# Replacements in a minibinder against a Rhodospirillales ACT domain-containing protein

Target, an ACT domain-containing protein from Rhodospirillales (possibly a single domain of it): MSDDVQSTVSVRFMLDADVAPGLLSRLLQPYAKRDLVPDRMWSHRAGDILHVEIAMEAMPAEYVHVVEGNLRQVVGVRNVVRIARPCLRQVA

Starting minibinder, 67 residues: SKEEEIIELIKELEELIENNDLSEEIRDSVEFMLSFLFESSDDEISEDDAIKYLKFGLNVVKSYINQ

Folding the sequences together gives this model.
Amino acid sequence: MSDDVQSTVSVRFMLDADVAPGLLSRLLQPYAKRDLVPDRMWSHRAGDILHVEIAMEAMPAEYVHVVEGNLRQVVGVRNVVRIARPCLRQVA
Amino acid sequence: SKEEEIIELIKELEELIENNDLSEEIRDSVEFMLSFLFESSDDEISEDDAIKYLKFGLNVVKSYINQ
């Protein structure tokens, strides 16, 4: 099967959530469902709040908004920030 | 004004990341966010969104420093 021409983006989702068992597993489900593998993930617990970043170097652009929506709907997630890294200094 | 708030938030965040030991992951994440905000145009990100990003980053850094 040849590769289709698909737009991909480097995207990081930074979020905070209430600490709960299974939270990290639930955050990874939107990726697993779509056969996506994050390139980096970290979490840091601060009392009852968990700070998480999930980064993927080449996410298909068509999945970005749905993954973001899924993350926002995980029980306990408070805020989600999407950081997509376009190259603004790309000079011809 | 929102522009003044953004400037104040950036200064506070930069001071915290320069004056404290952060994990490499958190430092990278916050510096990536700052680079994104600095290089983005107003058409790509609003002042309200920039404030949201900066406040989020400050919360992460402050939480880390205070743990």
């Amino acid at each position: 099967m040849s590769d289709d021409v698909q737009s991909t983006v480097s995207v990081r989702f930074m979020l905070d959530a209430d600490v709960a068992p299974g939270l990290l597993s639930r955050l990874l489900q939107p990726y697993a469902k779509r056969d996506l593998v994050p390139d980096r993930m970290w979490s840091h617990r601060a009392g009852d709040i968990l700070h998480v970043e999930i980064a993927m170097e080449a996410m298909p652009a068509e999945y970005v908004h749905v993954v973001e929506g899924n993350l926002r709907q995980v029980v306990g997630v408070r805020n989600v920030v999407r950081i997509a890294r376009p190259c603004l200094r790309q000079v011809a | 004004s929102k522009e003044e708030e953004i400037i104040e938030l950036i200064k506070e965040l930069e001071e915290l990341i320069e004056n404290n030991d952060l994990s490499e992951e958190i430092r990278d994440s916050v510096e990536f966010m700052l680079s994104f905000l600095f290089e983005s145009s107003d058409d790509e990100i609003s002042e309200d969104d920039a404030i949201k990003y900066l406040k989020f980053g400050l919360n992460v850094v402050k939480s880390y420093i205070n743990q």

The site lay on the target's β-strands, where nonpolar M14, W42, V81 and I83 were accompanied by R12, R40, R85, D16, E53, H44 and H51. The binder presented helices 2 and 3 to this surface. All structures and effects on binding were computed, not measured. Each mutant was built on the running best and compared with it, and every replacement was in the binder.

## 1. S29->T and M33->I

In helix 2, S29 hydrogen-bonded to target W42 and E53, and M33 lay against target I83. The pair was predicted to be deleterious. The mutant could not be placed reliably, leaving the cause unresolved.

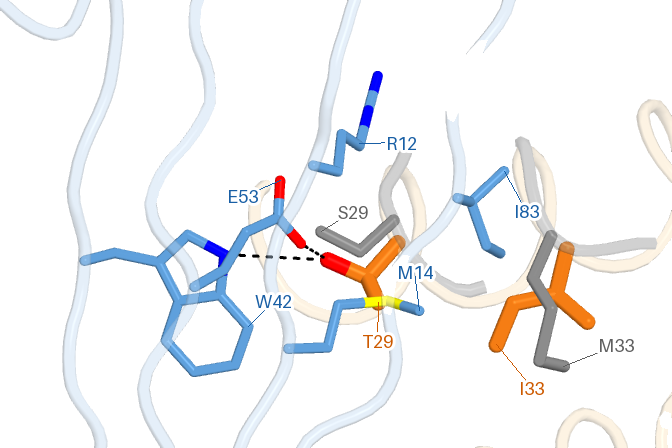
S29->T and M33->I near target W42, E53 and I83, with old side chains gray, new ones orange and target residues blue. These views use one predicted model apiece and draw its polar contacts as dashes; the text follows the consensus of the predictions, so the two can differ.

## 2. F56->Y, S63->Q and Q67->R

In helix 3, F56 covered target M14, L15, D16, N79 and V81, and S63 hydrogen-bonded to target H51. Terminal Q67 grazed target H44, R45 and A46. This mutant was inferior by the score. No dependable binding geometry emerged to explain why.

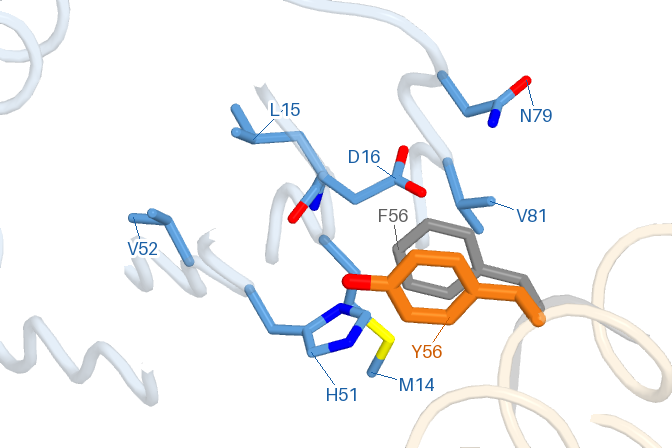
F56->Y with target M14, L15, D16 and V81.

## 3. Y53->L

Y53, in helix 3, contacted target V81 and I83 and hydrogen-bonded to the backbone of target R82. The replacement was predicted to be neutral and was not kept. Leucine preserved both nonpolar contacts, suggesting that the hydrogen bond was dispensable.

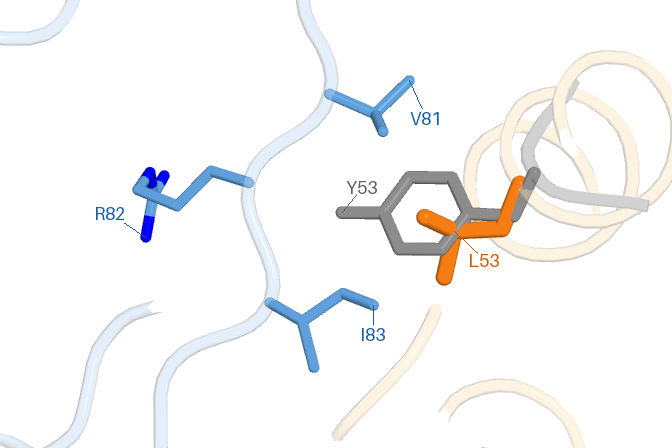
Y53->L with target V81, R82 and I83.

## 4. E25->V

E25, in helix 2, rested against target W42. Valine was inferior by the score. The complex was too uncertain to interpret, although a nonpolar, β-branched residue may have suited this helical position poorly.

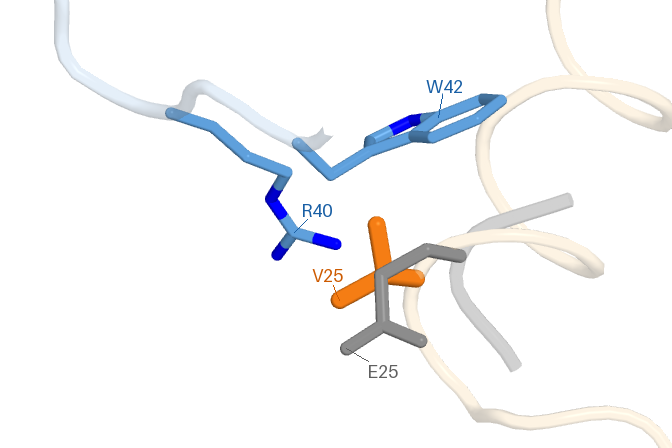
E25->V with target R40 and W42.

## 5. E25->D, E39->D and F56->Y

E25 touched target W42, E39 in helix 2 formed a salt bridge with target R85, and F56 covered the patch around target M14. The prediction was neutral, and the running best stood. D25 paired with target R40 and Y56 hydrogen-bonded to the target L15 backbone, but the shorter D39 lost its bridge. Gains and losses may have cancelled.

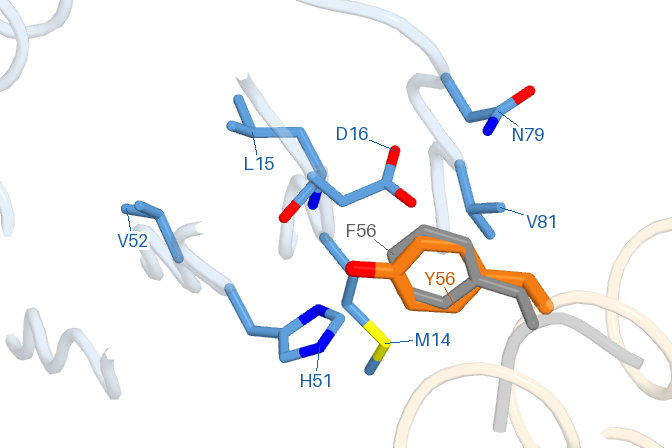
F56->Y with target M14, L15, D16 and N79.

## 6. N59->Y and V60->N

In helix 3, N59 skimmed target D16 and H51, while V60 leaned on that histidine. Together the replacements were predicted to be deleterious. Y59 made little contact, N60 remained against target H51, and binder S29 lost its hydrogen bond to target W42. Partly burying a polar amide may have been costly.

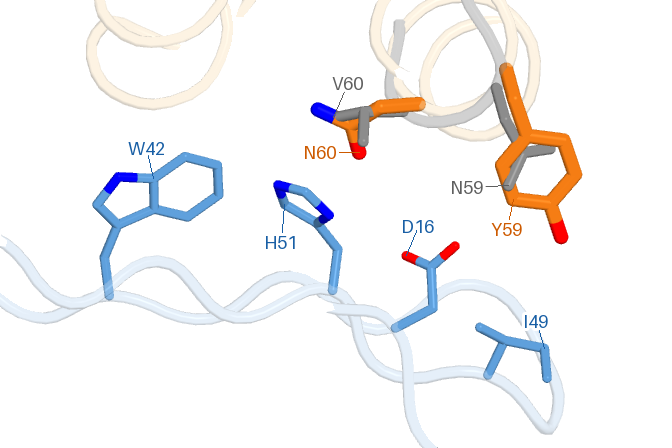
N59->Y and V60->N with target D16, W42, I49 and H51.

## 7. F36->N and Y53->L

F36, in helix 2, lay over target I83 and A84, and Y53 met target V81, R82 and I83. The mutant was inferior by the score and had no trustworthy placement. Because Y53->L alone had been neutral, losing the ring of F36 was the likelier cause.

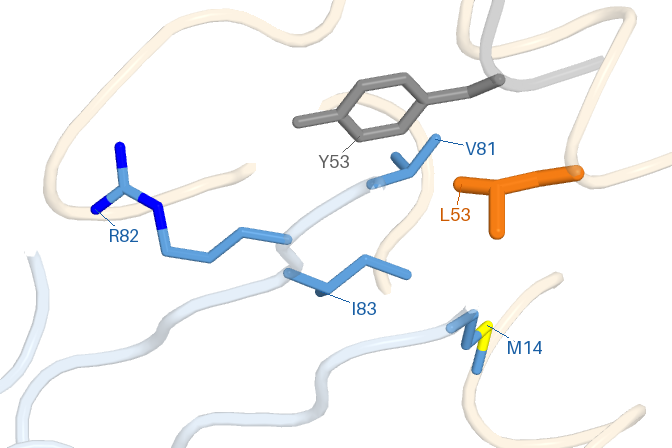
Y53->L with target M14, V81, R82 and I83.

## 8. E25->N and F56->W

E25 adjoined target W42, and F56 occupied the patch around target M14. The pair was predicted to be beneficial and became the running best. N25 added a hydrogen bond to target R40. W56 contacted target M14, L15 and W42 and hydrogen-bonded to target D16 and the L15 backbone. A broad indole with an NH donor plausibly suited this mixed surface, though neither replacement was tested alone.

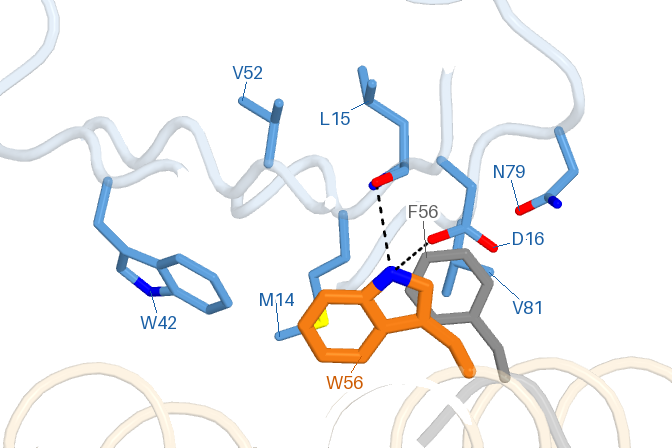
F56->W with target M14, L15, D16 and W42.

## 9. F32->Y

F32, in helix 2, sat against target R12 and I83. Tyrosine was superior by the score and was carried forward. It also reached target R85, to which binder S35 regained a hydrogen bond. A ring with a polar tip probably fitted better between the arginines.

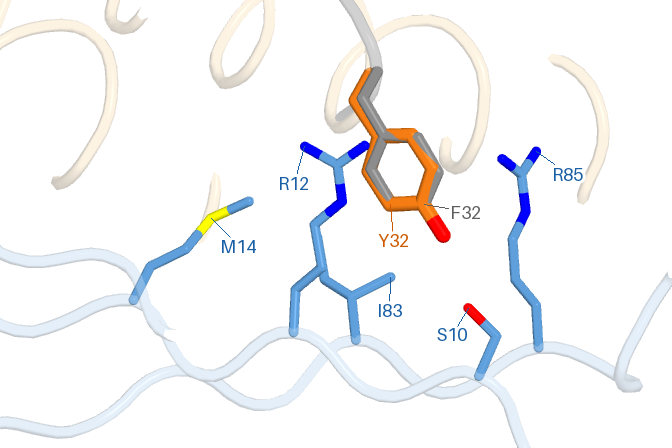
F32->Y with target R12, I83 and R85.

## 10. D28->L and F36->Y

D28, in helix 2, formed salt bridges with target R12 and R40, and F36 contacted target I83 and R85. The combination was predicted to be deleterious. Y36 retained its partners, whereas L28 made no lasting contact, implicating the lost charge pairing. Binder Q67 also lost a hydrogen bond to target H44.

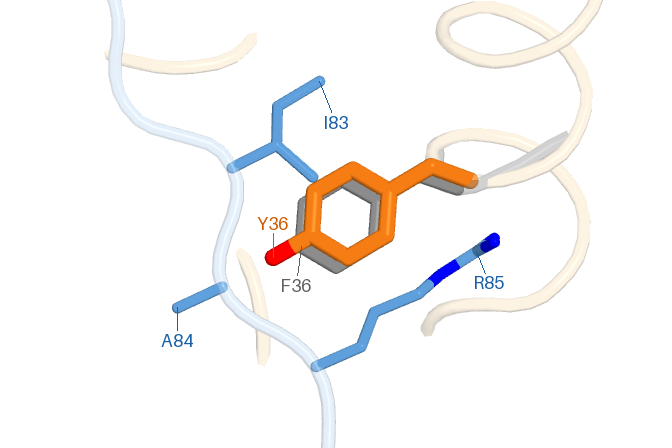
F36->Y with target I83, A84 and R85.

## 11. F36->Y and Y53->V

F36 lay against target I83 and R85, while Y53 touched target V81 and I83 and hydrogen-bonded to the target R82 backbone. Superior by the score, this mutant became the running best. Both positions kept their packing partners, the backbone bond disappeared, and binder M33 moved from target I83 to M14. This repacking may have helped, but neither replacement could be credited alone.

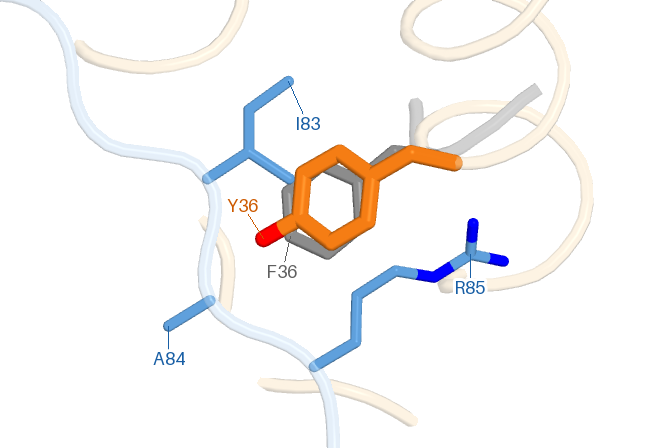
F36->Y beside target I83, A84 and R85.

## 12. D28->E

D28 bridged target R12 and R40, close to the like-charged target E53. Lengthening it was predicted to be neutral, so aspartate stayed. Glutamate made the same bridges, suggesting that charge mattered more than reach.

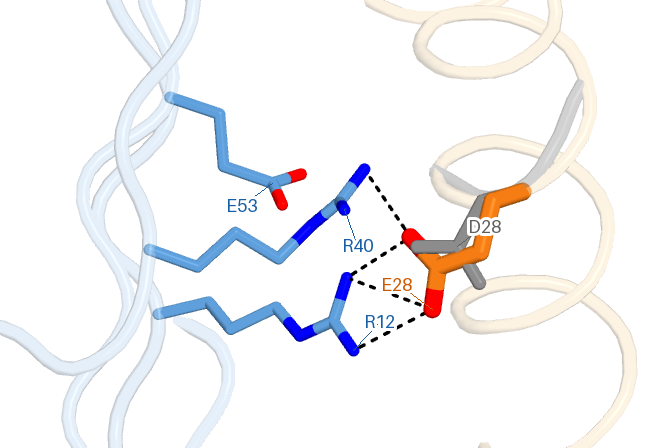
D28->E with target R12, R40 and E53.

## 13. D28->W, V53->W and Y64->T

D28 paired with target R12 and R40, V53 met target V81 and I83, and Y64 in helix 3 rested on target H44. The mutant was far inferior by the score. W53 restored the hydrogen bond to the target R82 backbone, but W28 could form no salt bridges and T64 scarcely reached the target. Binder Y32 and M33 also lost contacts, perhaps because the bulky indoles disturbed their packing.

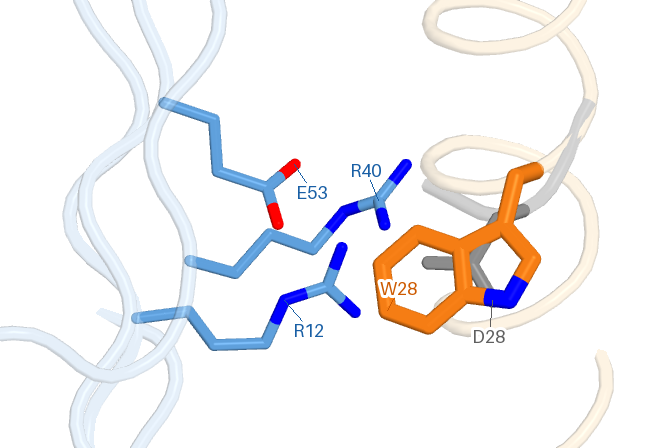
D28->W with target R12, R40 and E53.

## 14. E39->H and Y64->T

E39 paired with target R85, and Y64 lay against target H44. The predicted effect was deleterious. H39 held no stable contact, while T64 hydrogen-bonded to target H44. That bond apparently did not make up for losing the salt bridge and the aromatic contact.

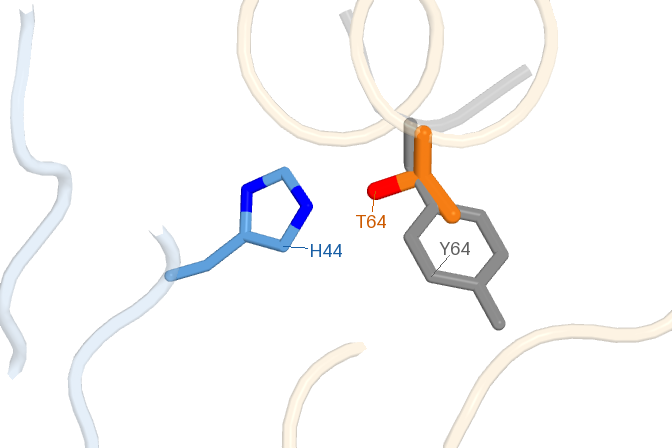
Y64->T with target H44.

## 15. D48->S

D48, in helix 3, had no persistent partner on the target. Serine was predicted to be neutral and was not adopted. It found no partner either, as expected outside the interface.

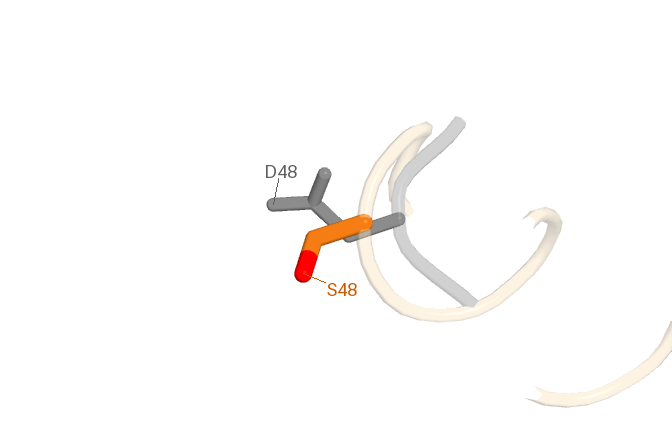
D48->S, with no target residue close enough to draw.

## 16. S29->H

S29 sat against target W42 and hydrogen-bonded to it and to target E53. Histidine was predicted to be strongly deleterious. It kept the bond to target E53, but the binder shifted. Although binder N25 gained hydrogen bonds, binder D28 lost both salt bridges. The space was probably too tight for an imidazole.

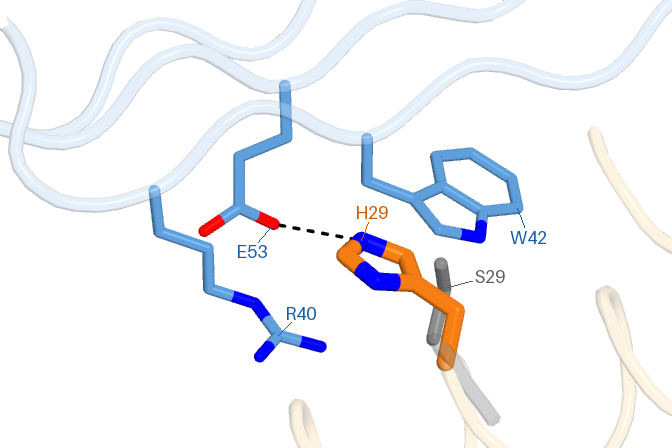
S29->H with target R40, W42 and E53, the old binder superimposed on the new pose.

## 17. D28->E, M33->I and V53->L

D28 bridged target R12 and R40, M33 touched target M14, and V53 contacted target V81 and I83. The mutant was superior by the score, and all three replacements were kept. Their partners were unchanged, so the contacts did not explain the gain. Since D28->E alone had been neutral, a closer nonpolar fit was one possibility.

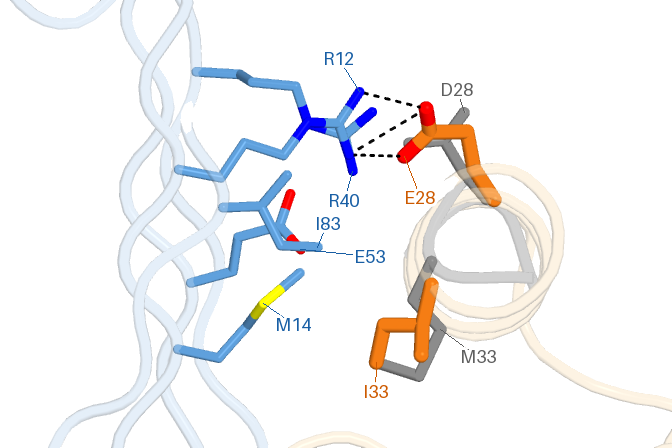
D28->E and M33->I with target R12, M14, R40 and I83.

## 18. E28->Y, S35->E and Q67->H

E28 paired with target R12 and R40, S35 in helix 2 brushed target R85, and Q67 hydrogen-bonded to target H44. By the score, the mutant was inferior. Y28 merely lay against target R40, and neither E35 nor H67 held a contact. New hydrogen bonds from binder Y32 to target R12 and R85 seemingly could not offset these losses.

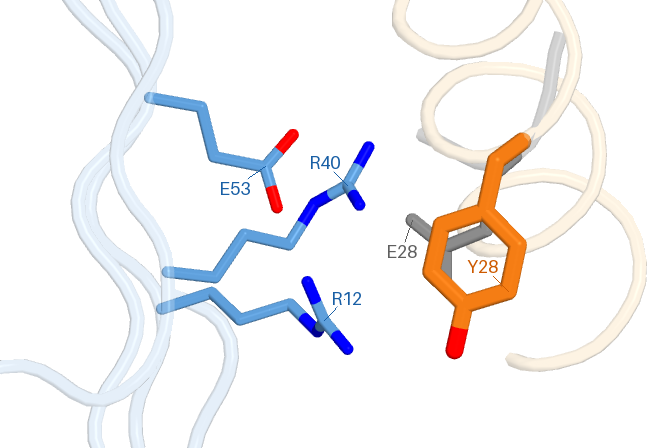
E28->Y with target R12, R40 and E53.

## Final design and predicted preferences

Mutant 17 was the overall best, far superior to the start by the score, with a confidently predicted interface. It carried E25->N, D28->E, F32->Y, M33->I, F36->Y, Y53->L and F56->W.

Final sequence: SKEEEIIELIKELEELIENNDLSENIRESVEYILSYLFESSDDEISEDDAIKLLKWGLNVVKSYINQ

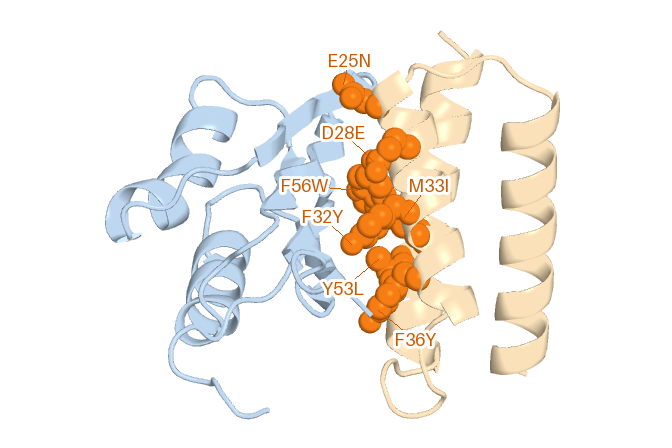
The final complex, with the target pale blue, the binder pale orange and side chains differing from the start as orange spheres.

On binder helix 2, the predictions favored a polar residue at 25 near target R40, an acid at 28 between target R12 and R40, and a small serine at 29 beside target W42 and E53. Toward target I83 and R85, they favored tyrosine at 32, an aromatic ring at 36 and glutamate at 39. The nonpolar patch of target M14, V81 and I83 was best matched by aliphatic residues at binder 33 and 53 together with tryptophan at 56, which combined packing with hydrogen bonding. Binder V60 and Y64 covered target H51 and H44.

The predictions disfavored valine at binder 25 and, strongly, the bulkier histidine at 29. They also went against mutants that removed the charge at 28 or 39, the ring at 36 or 64, or the nonpolar side chain at 60, although those changes were tested only alongside others.